User: The target is the N-terminal domain-containing IS110-like transposase protein from Sphaerochaeta halotolerans, possibly just one domain: MGNKQREEKIEQLSVGVDLHKSNFTVCVMREDGELLQEEMYRTTDQGYCSFVQRMHGWEEELGCSVALAVETTGNARFFKNWMEGEGFPVVVVNTNKSKVISQSTKKNDRGNA

The starting antibody Fv, with each chain numbered sequentially, is: VH: QVQLQESGAELVRPGASVKLSCKASGYTFTFGAMNWVKQRPGQGLEWIGNIFPGDGNANYNQKFKDKATLTVDKSSNTAYIQLSSPTSEDSAVYYCTRVVRGGEYWGQGTTLTVSA VL: DIQLTQSPALMSASPGEKVTMTCSASSSVPAVYWYQQKPRSSPKPWIYLTSNLASGVPARFSGSGSGTSYSLTISSMEAEDAATYYCQQRLDLPLTFGGGTKLELK

The two are predicted to dock like this:
Amino acid sequence: MGNKQREEKIEQLSVGVDLHKSNFTVCVMREDGELLQEEMYRTTDQGYCSFVQRMHGWEEELGCSVALAVETTGNARFFKNWMEGEGFPVVVVNTNKSKVISQSTKKNDRGNA
Amino acid sequence: QVQLQESGAELVRPGASVKLSCKASGYTFTFGAMNWVKQRPGQGLEWIGNIFPGDGNANYNQKFKDKATLTVDKSSNTAYIQLSSPTSEDSAVYYCTRVVRGGEYWGQGTTLTVSA
Amino acid sequence: DIQLTQSPALMSASPGEKVTMTCSASSSVPAVYWYQQKPRSSPKPWIYLTSNLASGVPARFSGSGSGTSYSLTISSMEAEDAATYYCQQRLDLPLTFGGGTKLELK
């Protein structure tokens, strides 16, 4: 029962967000950057509300907090303002200046999360 | 259990700066944001602003940008709101509030009375 | 700023009556949050993300709406439901509240 998952209490989840026109992908990580899971949401009011509810669910289930990172894109300011209004801290990252994990299989891939 | 304990009622003269406090317990203080809300007698609720204790960043309602200063003291797990040059318009109940661990929590409110 | 207008400002209901109050936004918002406040008490979170009941809220309460039009409904009024109800938006800073609907027991 006391395996490593229970012993490795998570104080804060780091959630990287990759915003696109029709959907957005979130990468859920431990504080040290270990990827725990990925989830996808539609870029609609309902999709964003579902994501907000999901984050509160993580906080309740794990006894943790959520901090967000999003790439500098056209929608990043909107996303930051909304998520900070909901009470989640948001860092806007510049992919030209940061070591963002890249799923680069194409020339125009952007690393995020 | 998450608890927000606000400082006691204050009676001040106009112009005498005042600082109200909100001591947090039951969660890691640097998580999330602390919001401040004003309610004048017989009136509704106004959001003053919030502060993120983790990095000290604050957002202010423009209406209050020249009135209120939000700060935190991480060593005492306490958030503060300082009101400059108080007038009778500042007489109100001030609440601290936050969302943490999936719940939303409110302090009990601090009544500020500014009397000439 | 996104303004929220609550209607009616004041209403009465007898025990057992259905109660509906509204919250209109000056521009589209994805969700609203509702609070119940009784005299000499802090506001209590009541409904979050439009339709989800906060912990301990009786099932006779419900929330609905989208865009610029939201509502809170009590399916059957009880004496303890007499309070002032506020809505809030969190889409854009500054966060804003509606002016409140005061619900009285008749």
């Amino acid at each position: 029962m006391g395996n490593k998952q229970r012993e490795e209490k998570i104080e804060q989840l780091s959630v990287g967000v990759d915003l696109h026109k029709s959907n957005f992908t979130v990468c859920v990580m431990r504080e040290d950057g270990e990827l725990l899971q990925e989830e996808m949401y539609r870029t609609t009011d309902q999709g964003y509300c579902s994501f907000v509810q999901r984050m509160h669910g993580w906080e309740e289930e794990l006894g943790c907090s959520v901090a967000l990172a999003v790439e500098t894109t056209g929608n990043a300011r909107f996303f930051k303002n909304w998520m900070e209004g909901e009470g989640f801290p948001v860092v806007v990252v510049n992919t030209n200046k940061s070591k963002v994990i890249s799923q680069s299989t194409k020339k125009n891939d952007r690393g995020n999360a | 259990q998450v608890q927000l304990q606000e400082s006691g009622a204050e009676l001040v003269r106009p112009g005498a700066s005042v600082k109200l406090s909100c001591k947090a317990s039951g969660y890691t203080f640097t998580f999330g944001a602390m919001n401040w809300v004003k309610q004048r007698p017989g009136q509704g609720l106004e959001w003053i602003g919030n502060i993120f204790p983790g990095d000290g960043n604050a957002n202010y309602n423009q209406k209050f940008k020249d009135k209120a200063t939000l700060t935190v003291d991480k060593s005492s797990n306490t958030a503060y709101i300082q009101l400059s040059s108080p007038t009778s318009e500042d007489s109100a109940v001030y609440y601290c509030t936050r969302v943490v661990r999936g719940g939303e929590y409110w302090g009990q409110g601090t009544t500020l009375t500014v009397s000439a | 700023d996104i303004q929220l207008t609550q209607s009616p400002a004041l209403m009465s209901a007898s025990p057992g009556e259905k109660v509906t109050m509204t919250c209109s936004a000056s521009s589209s918002v994805p969700a609203v949050y509702w609070y119940q406040q009784k005299p000499r008490s802090s506001p209590k979170p009541w409904i979050y993300l439009t339709s989800n009941l906060a912990s301990g809220v009786p099932a006779r309460f419900s929330g609905s709406g989208s865009g610029t039009s939201y509502s809170l409904t009590i399916s059957s009024m009880e004496a303890e439901d007499a309070a002032t109800y506020y809505c809030q938006q969190r889409l854009d800073l500054p966060l804003t509240f509606g002016g409140g609907t005061k619900l009285e027991l008749k």

Where is the site?

Reply: It spans the target's helical stretches Asp45 to Glu60 and Phe78 to Glu86, loops around Gly63 and Phe88, and Ser65 on a strand. All structures and binding effects here are computed from modelled interfaces, not measured. I label antibody residues heavy or light; the rest belong to the target.

User: With the starting design as the baseline, what is the predicted consequence of valine in place of light Arg90?

Reply: A steep decline. This CDR-L3 arginine packs against Glu86 and forms a salt bridge with it. Short, uncharged valine cannot replace that pairing, and no reliable pose emerges.

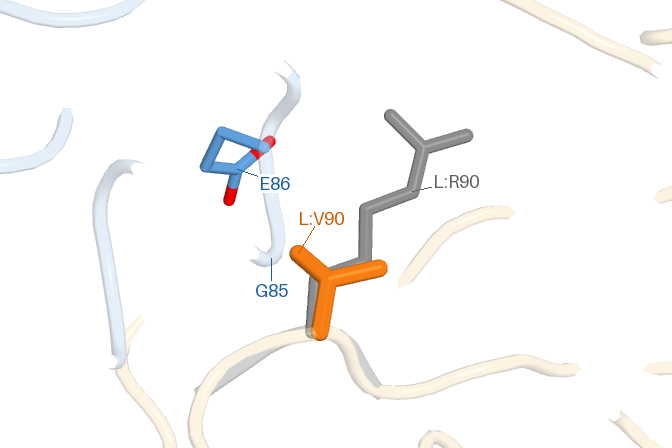
Valine in place of light Arg90 near Gly85 and Glu86, with the old side chain gray, the new orange and target residues blue. Dashes in these pictures mark polar contacts in a single prediction; the description keeps to bonds found in a majority of the models.

User: What do asparagine in place of heavy Phe31 and glutamate in place of light Leu91 do to predicted affinity?

Reply: They lower it sharply, leaving the pose uncertain. Heavy Phe31 in CDR-H1 rests against Glu11 and Ser65, and light Leu91 in CDR-L3 against Phe78 and Trp82. A charge probably suits that aromatic patch poorly, though neither edit is isolated.

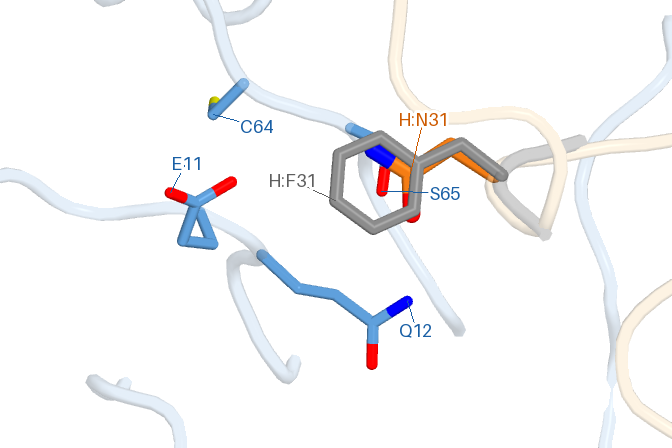
Asparagine in place of heavy Phe31, with Glu11 and Ser65.

User: Is affinity likely to rise or fall with serine in place of heavy Gly102 and isoleucine in place of light Leu49?

Reply: Likely neither. In CDR-L2, isoleucine covers Cys49, Val52 and Gln53 just as leucine does. In CDR-H3, glycine grazes His56, Glu59 and Glu60, while serine makes no lasting contact. The baseline stays.

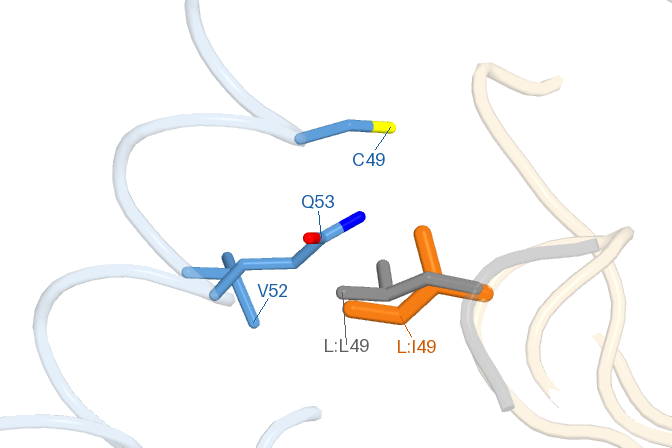
Isoleucine in place of light Leu49, with Cys49, Val52 and Gln53.

User: Are asparagine in place of light Pro30 and phenylalanine in place of light Ala31 bad news?

Reply: Yes, predicted binding suffers badly. In CDR-L1, the proline lies against Asp45 and Trp82, and the alanine just brushes Cys49. The variant has no dependable pose, perhaps through lost proline packing or crowding by the new ring.

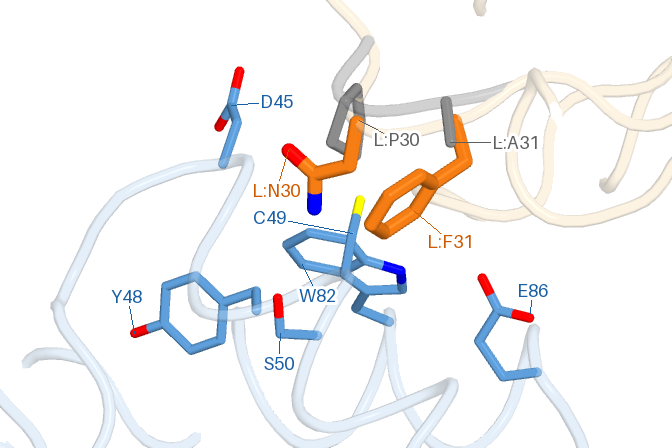
Asparagine and phenylalanine in place of light Pro30 and Ala31, near Asp45, Cys49 and Trp82.

User: Isoleucine in place of heavy Asn50: tighter, looser or the same?

Reply: Much looser, by prediction, with no convincing pose. This CDR-H2 asparagine only skims Glu84, too little contact to explain the loss. A branched, nonpolar side chain may fit badly beside that carboxylate.

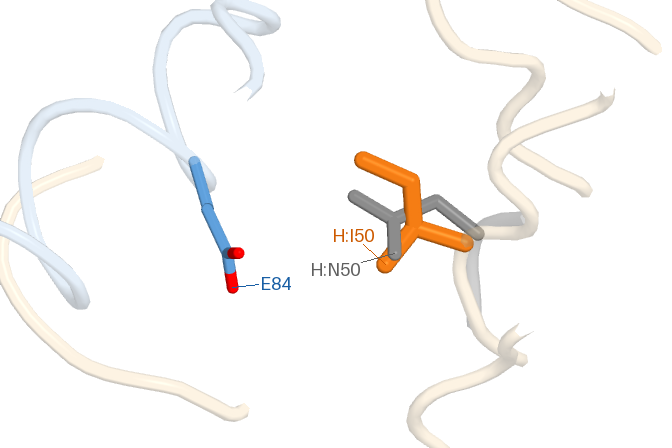
Isoleucine in place of heavy Asn50, with Glu84.

User: Does isoleucine in place of light Leu49, on its own, improve the fit?

Reply: Yes, predicted binding improves, and this becomes the baseline. The partners remain Cys49, Val52 and Gln53, so contacts alone don't explain it. Isoleucine's branching may suit this helix face, and the accompanying serine may have masked that earlier.

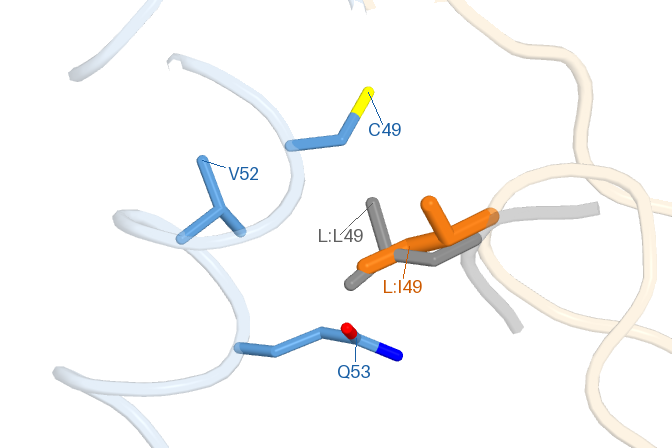
Isoleucine in place of light Leu49, beside Cys49, Val52 and Gln53.

User: What follows from asparagine in place of both heavy Gly32 and light Tyr48?

Reply: A predicted improvement, and both edits join the baseline. In CDR-H1, a glancing contact with Gly87 gives way to a hydrogen bond from asparagine to Glu59, while heavy Ala33 gains a backbone-to-backbone hydrogen bond with Gly87. The light framework position loses its faint contact with Gln53. The new bonds are a plausible cause, but the edits come together.

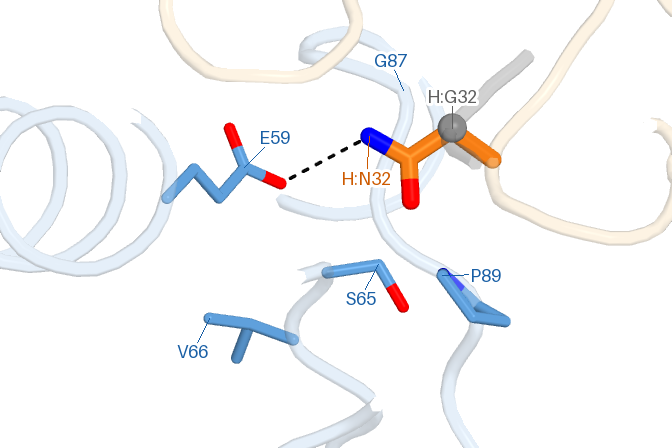
Asparagine in place of heavy Gly32, with Glu59 and Gly87.

User: What do tryptophan in place of heavy Tyr27 and leucine in place of light Ile49 do to affinity?

Reply: They leave it about unchanged in the model, so neither is kept. The CDR-H1 tryptophan reaches Glu59, where tyrosine has no stable contact, and the heavy Arg101 backbone also bonds to Glu59. Leucine keeps isoleucine's partners. The additions may offset the return to leucine.

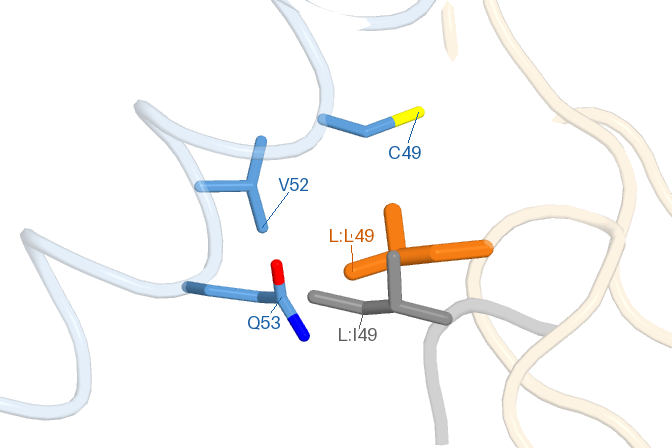
Leucine in place of light Ile49, with Cys49, Val52 and Gln53.

User: Would aspartate in place of heavy Gly102 and phenylalanine in place of light Asn52 gain or lose affinity?

Reply: They would likely lose a great deal. In the baseline, the glycine backbone hydrogen-bonds to Glu59, and the CDR-L2 asparagine to Gln53. Both bonds disappear, although phenylalanine still leans on Gln53. Aspartate may also be repelled by Glu59 and Glu60.

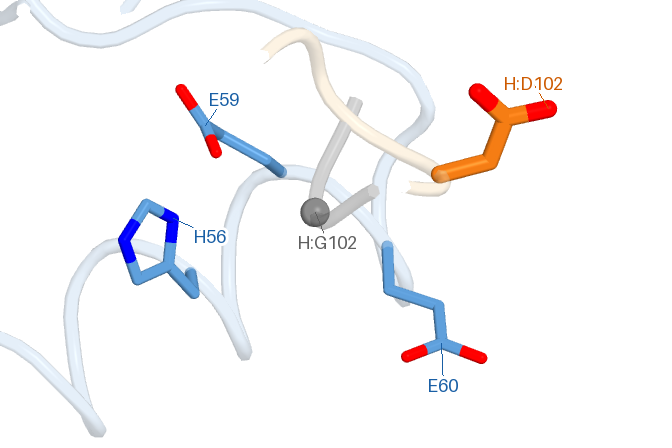
Aspartate in place of heavy Gly102, with His56, Glu59 and Glu60.

User: Do isoleucine in place of heavy Phe52 and lysine in place of light Arg90 spell trouble?

Reply: Yes, predicted binding falls steeply. The CDR-H2 ring covers Glu84, Gly87, Phe88 and Pro89, whereas isoleucine only grazes Glu84. Lysine trades the Glu86 salt bridge for a hydrogen bond to the Gly85 backbone. The pose shifts, and heavy Asn32 leaves Glu59. Either edit could be responsible.

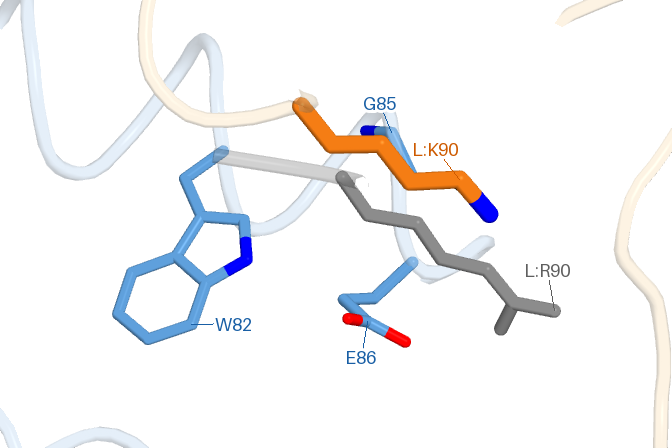
Lysine in place of light Arg90, with Trp82, Gly85 and Glu86.

User: What is the verdict on valine in place of heavy Phe31 and glutamate in place of heavy Gly102?

Reply: Looser, as modelled. Valine meets Pro89 instead of Glu11, Gln12 and Ser65. Glutamate loses the backbone bond to Glu59, again suggesting that an acid is unwelcome here, though it is not tested alone.

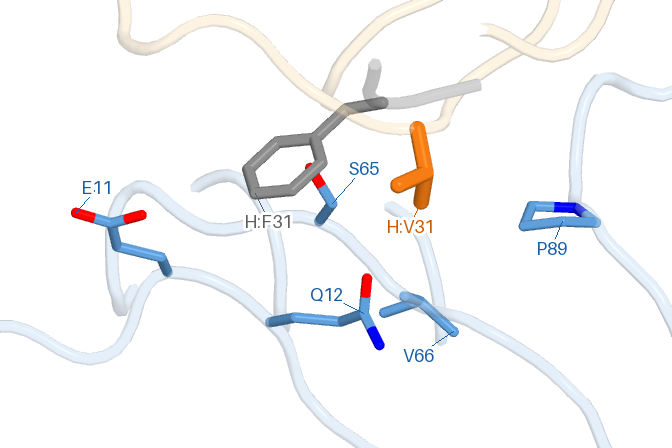
Valine in place of heavy Phe31, with Glu11, Gln12, Ser65 and Pro89.

User: Do glycine in place of heavy Phe31 and arginine in place of light Leu93 make a better interface?

Reply: Yes, computed binding improves, and the baseline takes both. In CDR-L3, arginine hydrogen-bonds to Asn81, which leucine only brushes. Glycine gives up the ring's packing, but heavy Thr30 settles against Ser65, and light Arg90 adds contact with Gly85. The gain comes despite heavy Asn50 and Asn59 losing hydrogen bonds to Glu84, and cannot be assigned to one edit.

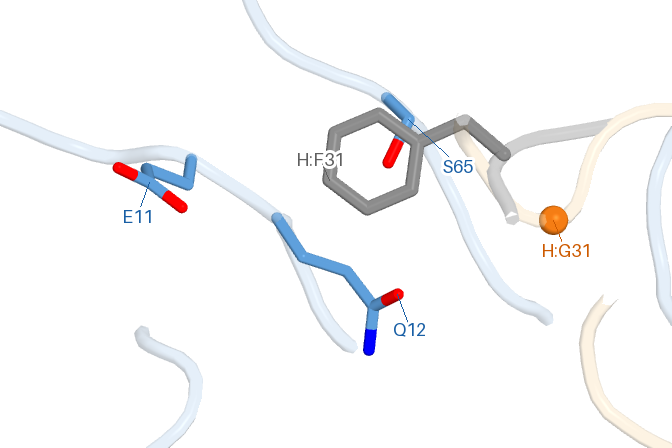
Glycine in place of heavy Phe31, with Glu11, Gln12 and Ser65.

User: And the consequence of asparagine in place of heavy Arg101?

Reply: Essentially none is predicted, and the baseline stands. The CDR-H3 arginine packs against Gly63 and hydrogen-bonds to its backbone, while asparagine only skims that area. Heavy Thr30 also leaves Ser65, so these contacts seem dispensable.

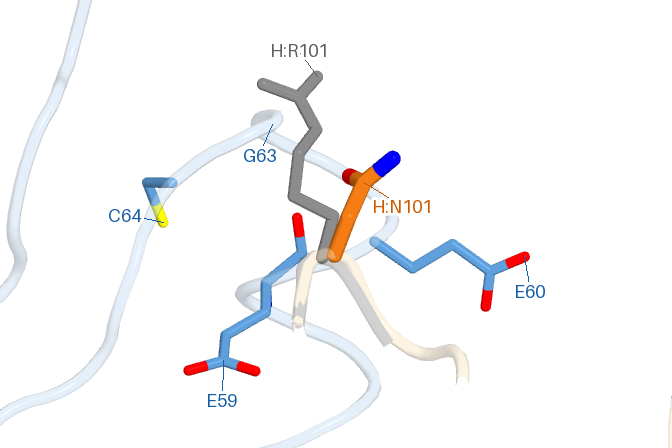
Asparagine in place of heavy Arg101, with Glu59, Glu60, Gly63 and Cys64.

User: What happens to affinity with glycine in place of heavy Asn32, plus asparagine in place of heavy Arg101?

Reply: The prediction drops sharply, and no clear pose remains. Since the second edit is neutral alone, this points to heavy Asn32 and its bond to Glu59, at least when the arginine's contact with Gly63 is also gone.

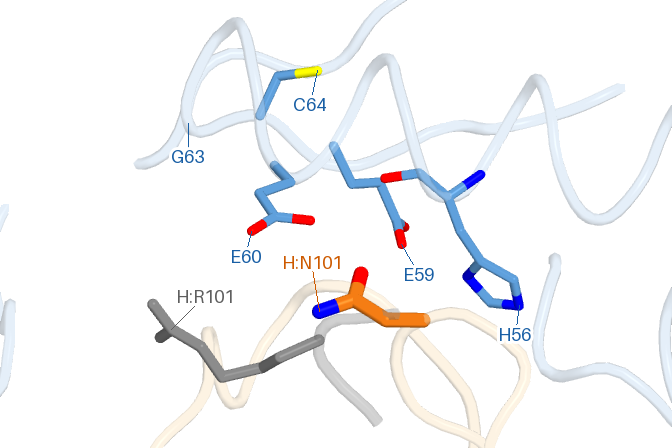
Asparagine in place of heavy Arg101, near His56, Glu59 and Gly63.

User: Is a gain or loss likely with lysine in place of heavy Arg101 and proline in place of light Asn52?

Reply: Neither; affinity probably holds, and the baseline stays. Lysine lets go of Gly63 and only grazes Glu59 and Glu60, while proline forfeits the hydrogen bond to Gln53. That bond appears optional, so its loss alone probably doesn't explain the drop in the aspartate and phenylalanine step.

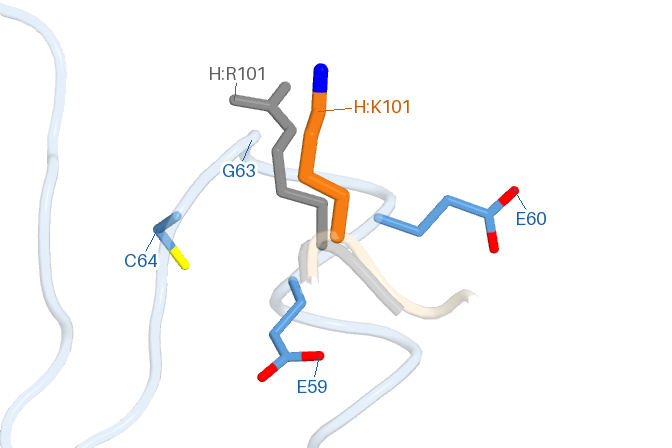
Lysine in place of heavy Arg101, with Glu59, Glu60 and Gly63.

User: Is lysine in place of light Arg90, by itself, bad news?

Reply: Yes, modelled binding suffers heavily. The pose shifts, putting lysine against Glu61 instead of Gly85 and Glu86. Heavy Phe52 loses Phe88, and light Arg93 loses Asn81. Positive charge seems insufficient: Glu86 probably needs arginine's reach and flat, multiply bonding tip.

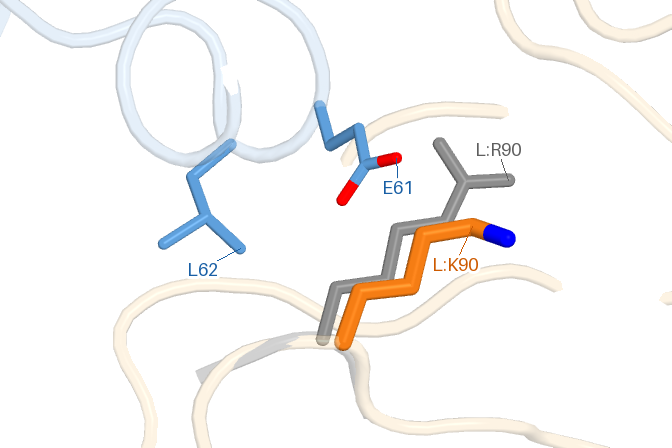
Lysine in place of light Arg90, with Glu61 and Leu62.

User: Threonine in place of both heavy Gly31 and light Asn52: tighter, looser or the same?

Reply: About the same, by prediction, so neither is kept. The heavy threonine takes over the Ser65 contact from heavy Thr30, and the light one preserves the hydrogen bond to Gln53. These look like even exchanges.

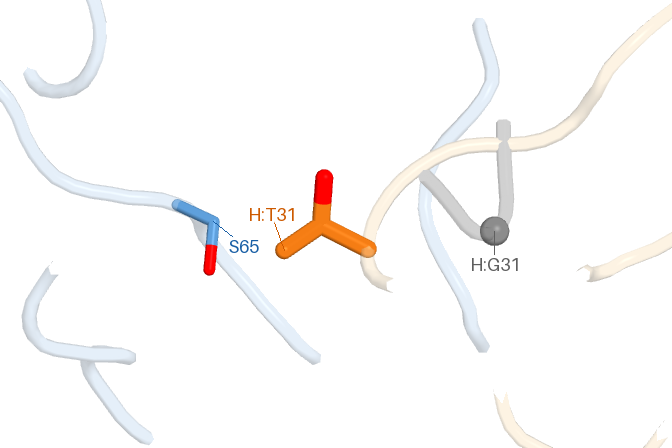
Threonine in place of heavy Gly31, with Ser65.

User: Does phenylalanine in place of light Tyr33 improve complementarity?

Reply: No, predicted binding worsens greatly, with no trustworthy pose. This CDR-L1 tyrosine packs against Glu86 and hydrogen-bonds to it. Phenylalanine lacks only the hydroxyl, which suggests that bond is crucial.

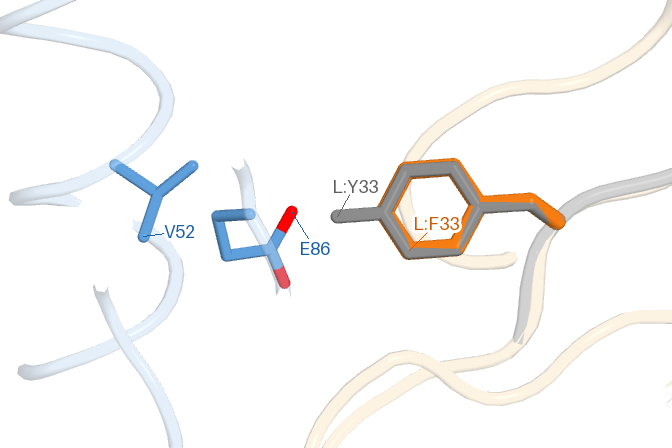
Phenylalanine in place of light Tyr33, with Val52 and Glu86.

User: Which design comes out best overall?

Reply: The baseline carrying heavy Gly31 and Asn32 with light Asn48, Ile49 and Arg93. It has a confident modelled interface and is predicted to bind far better than the start: VH: QVQLQESGAELVRPGASVKLSCKASGYTFTGNAMNWVKQRPGQGLEWIGNIFPGDGNANYNQKFKDKATLTVDKSSNTAYIQLSSPTSEDSAVYYCTRVVRGGEYWGQGTTLTVSA VL: DIQLTQSPALMSASPGEKVTMTCSASSSVPAVYWYQQKPRSSPKPWINITSNLASGVPARFSGSGSGTSYSLTISSMEAEDAATYYCQQRLDRPLTFGGGTKLELK

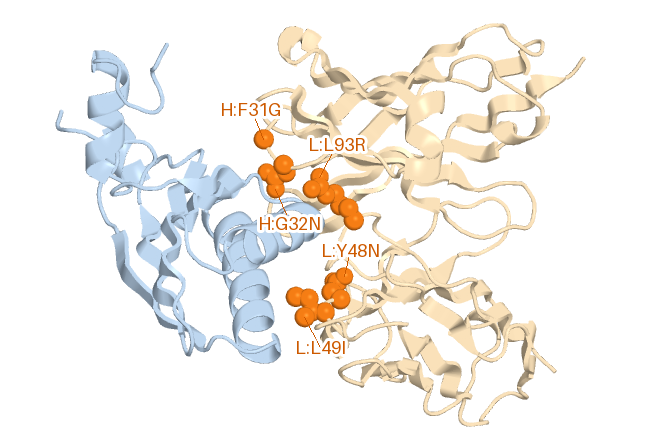
The final complex, with the target pale blue, the binder pale orange and changed side chains as orange spheres.

User: What does this target want from a binder?

Reply: Above all, the predictions favor engaging Glu86 with arginine at light 90 and tyrosine at light 33. They also favor isoleucine at light 49 against Cys49, Val52 and Gln53, asparagine at heavy 32 bonding to Glu59, and retaining heavy Asn50.

Paired edits give weaker support for light Pro30 and Leu91 around Trp82, the heavy Phe52 ring against Phe88 and Pro89, light Arg93 reaching Asn81, and glycine at heavy 102. Heavy 31, heavy 101 and light 52 tolerate some variation.

The predictions argue against even conservative swaps at the Glu86 partners, against isoleucine at heavy 50 and, more tentatively, against acids near Glu59 and Glu60 or on the aromatic patch.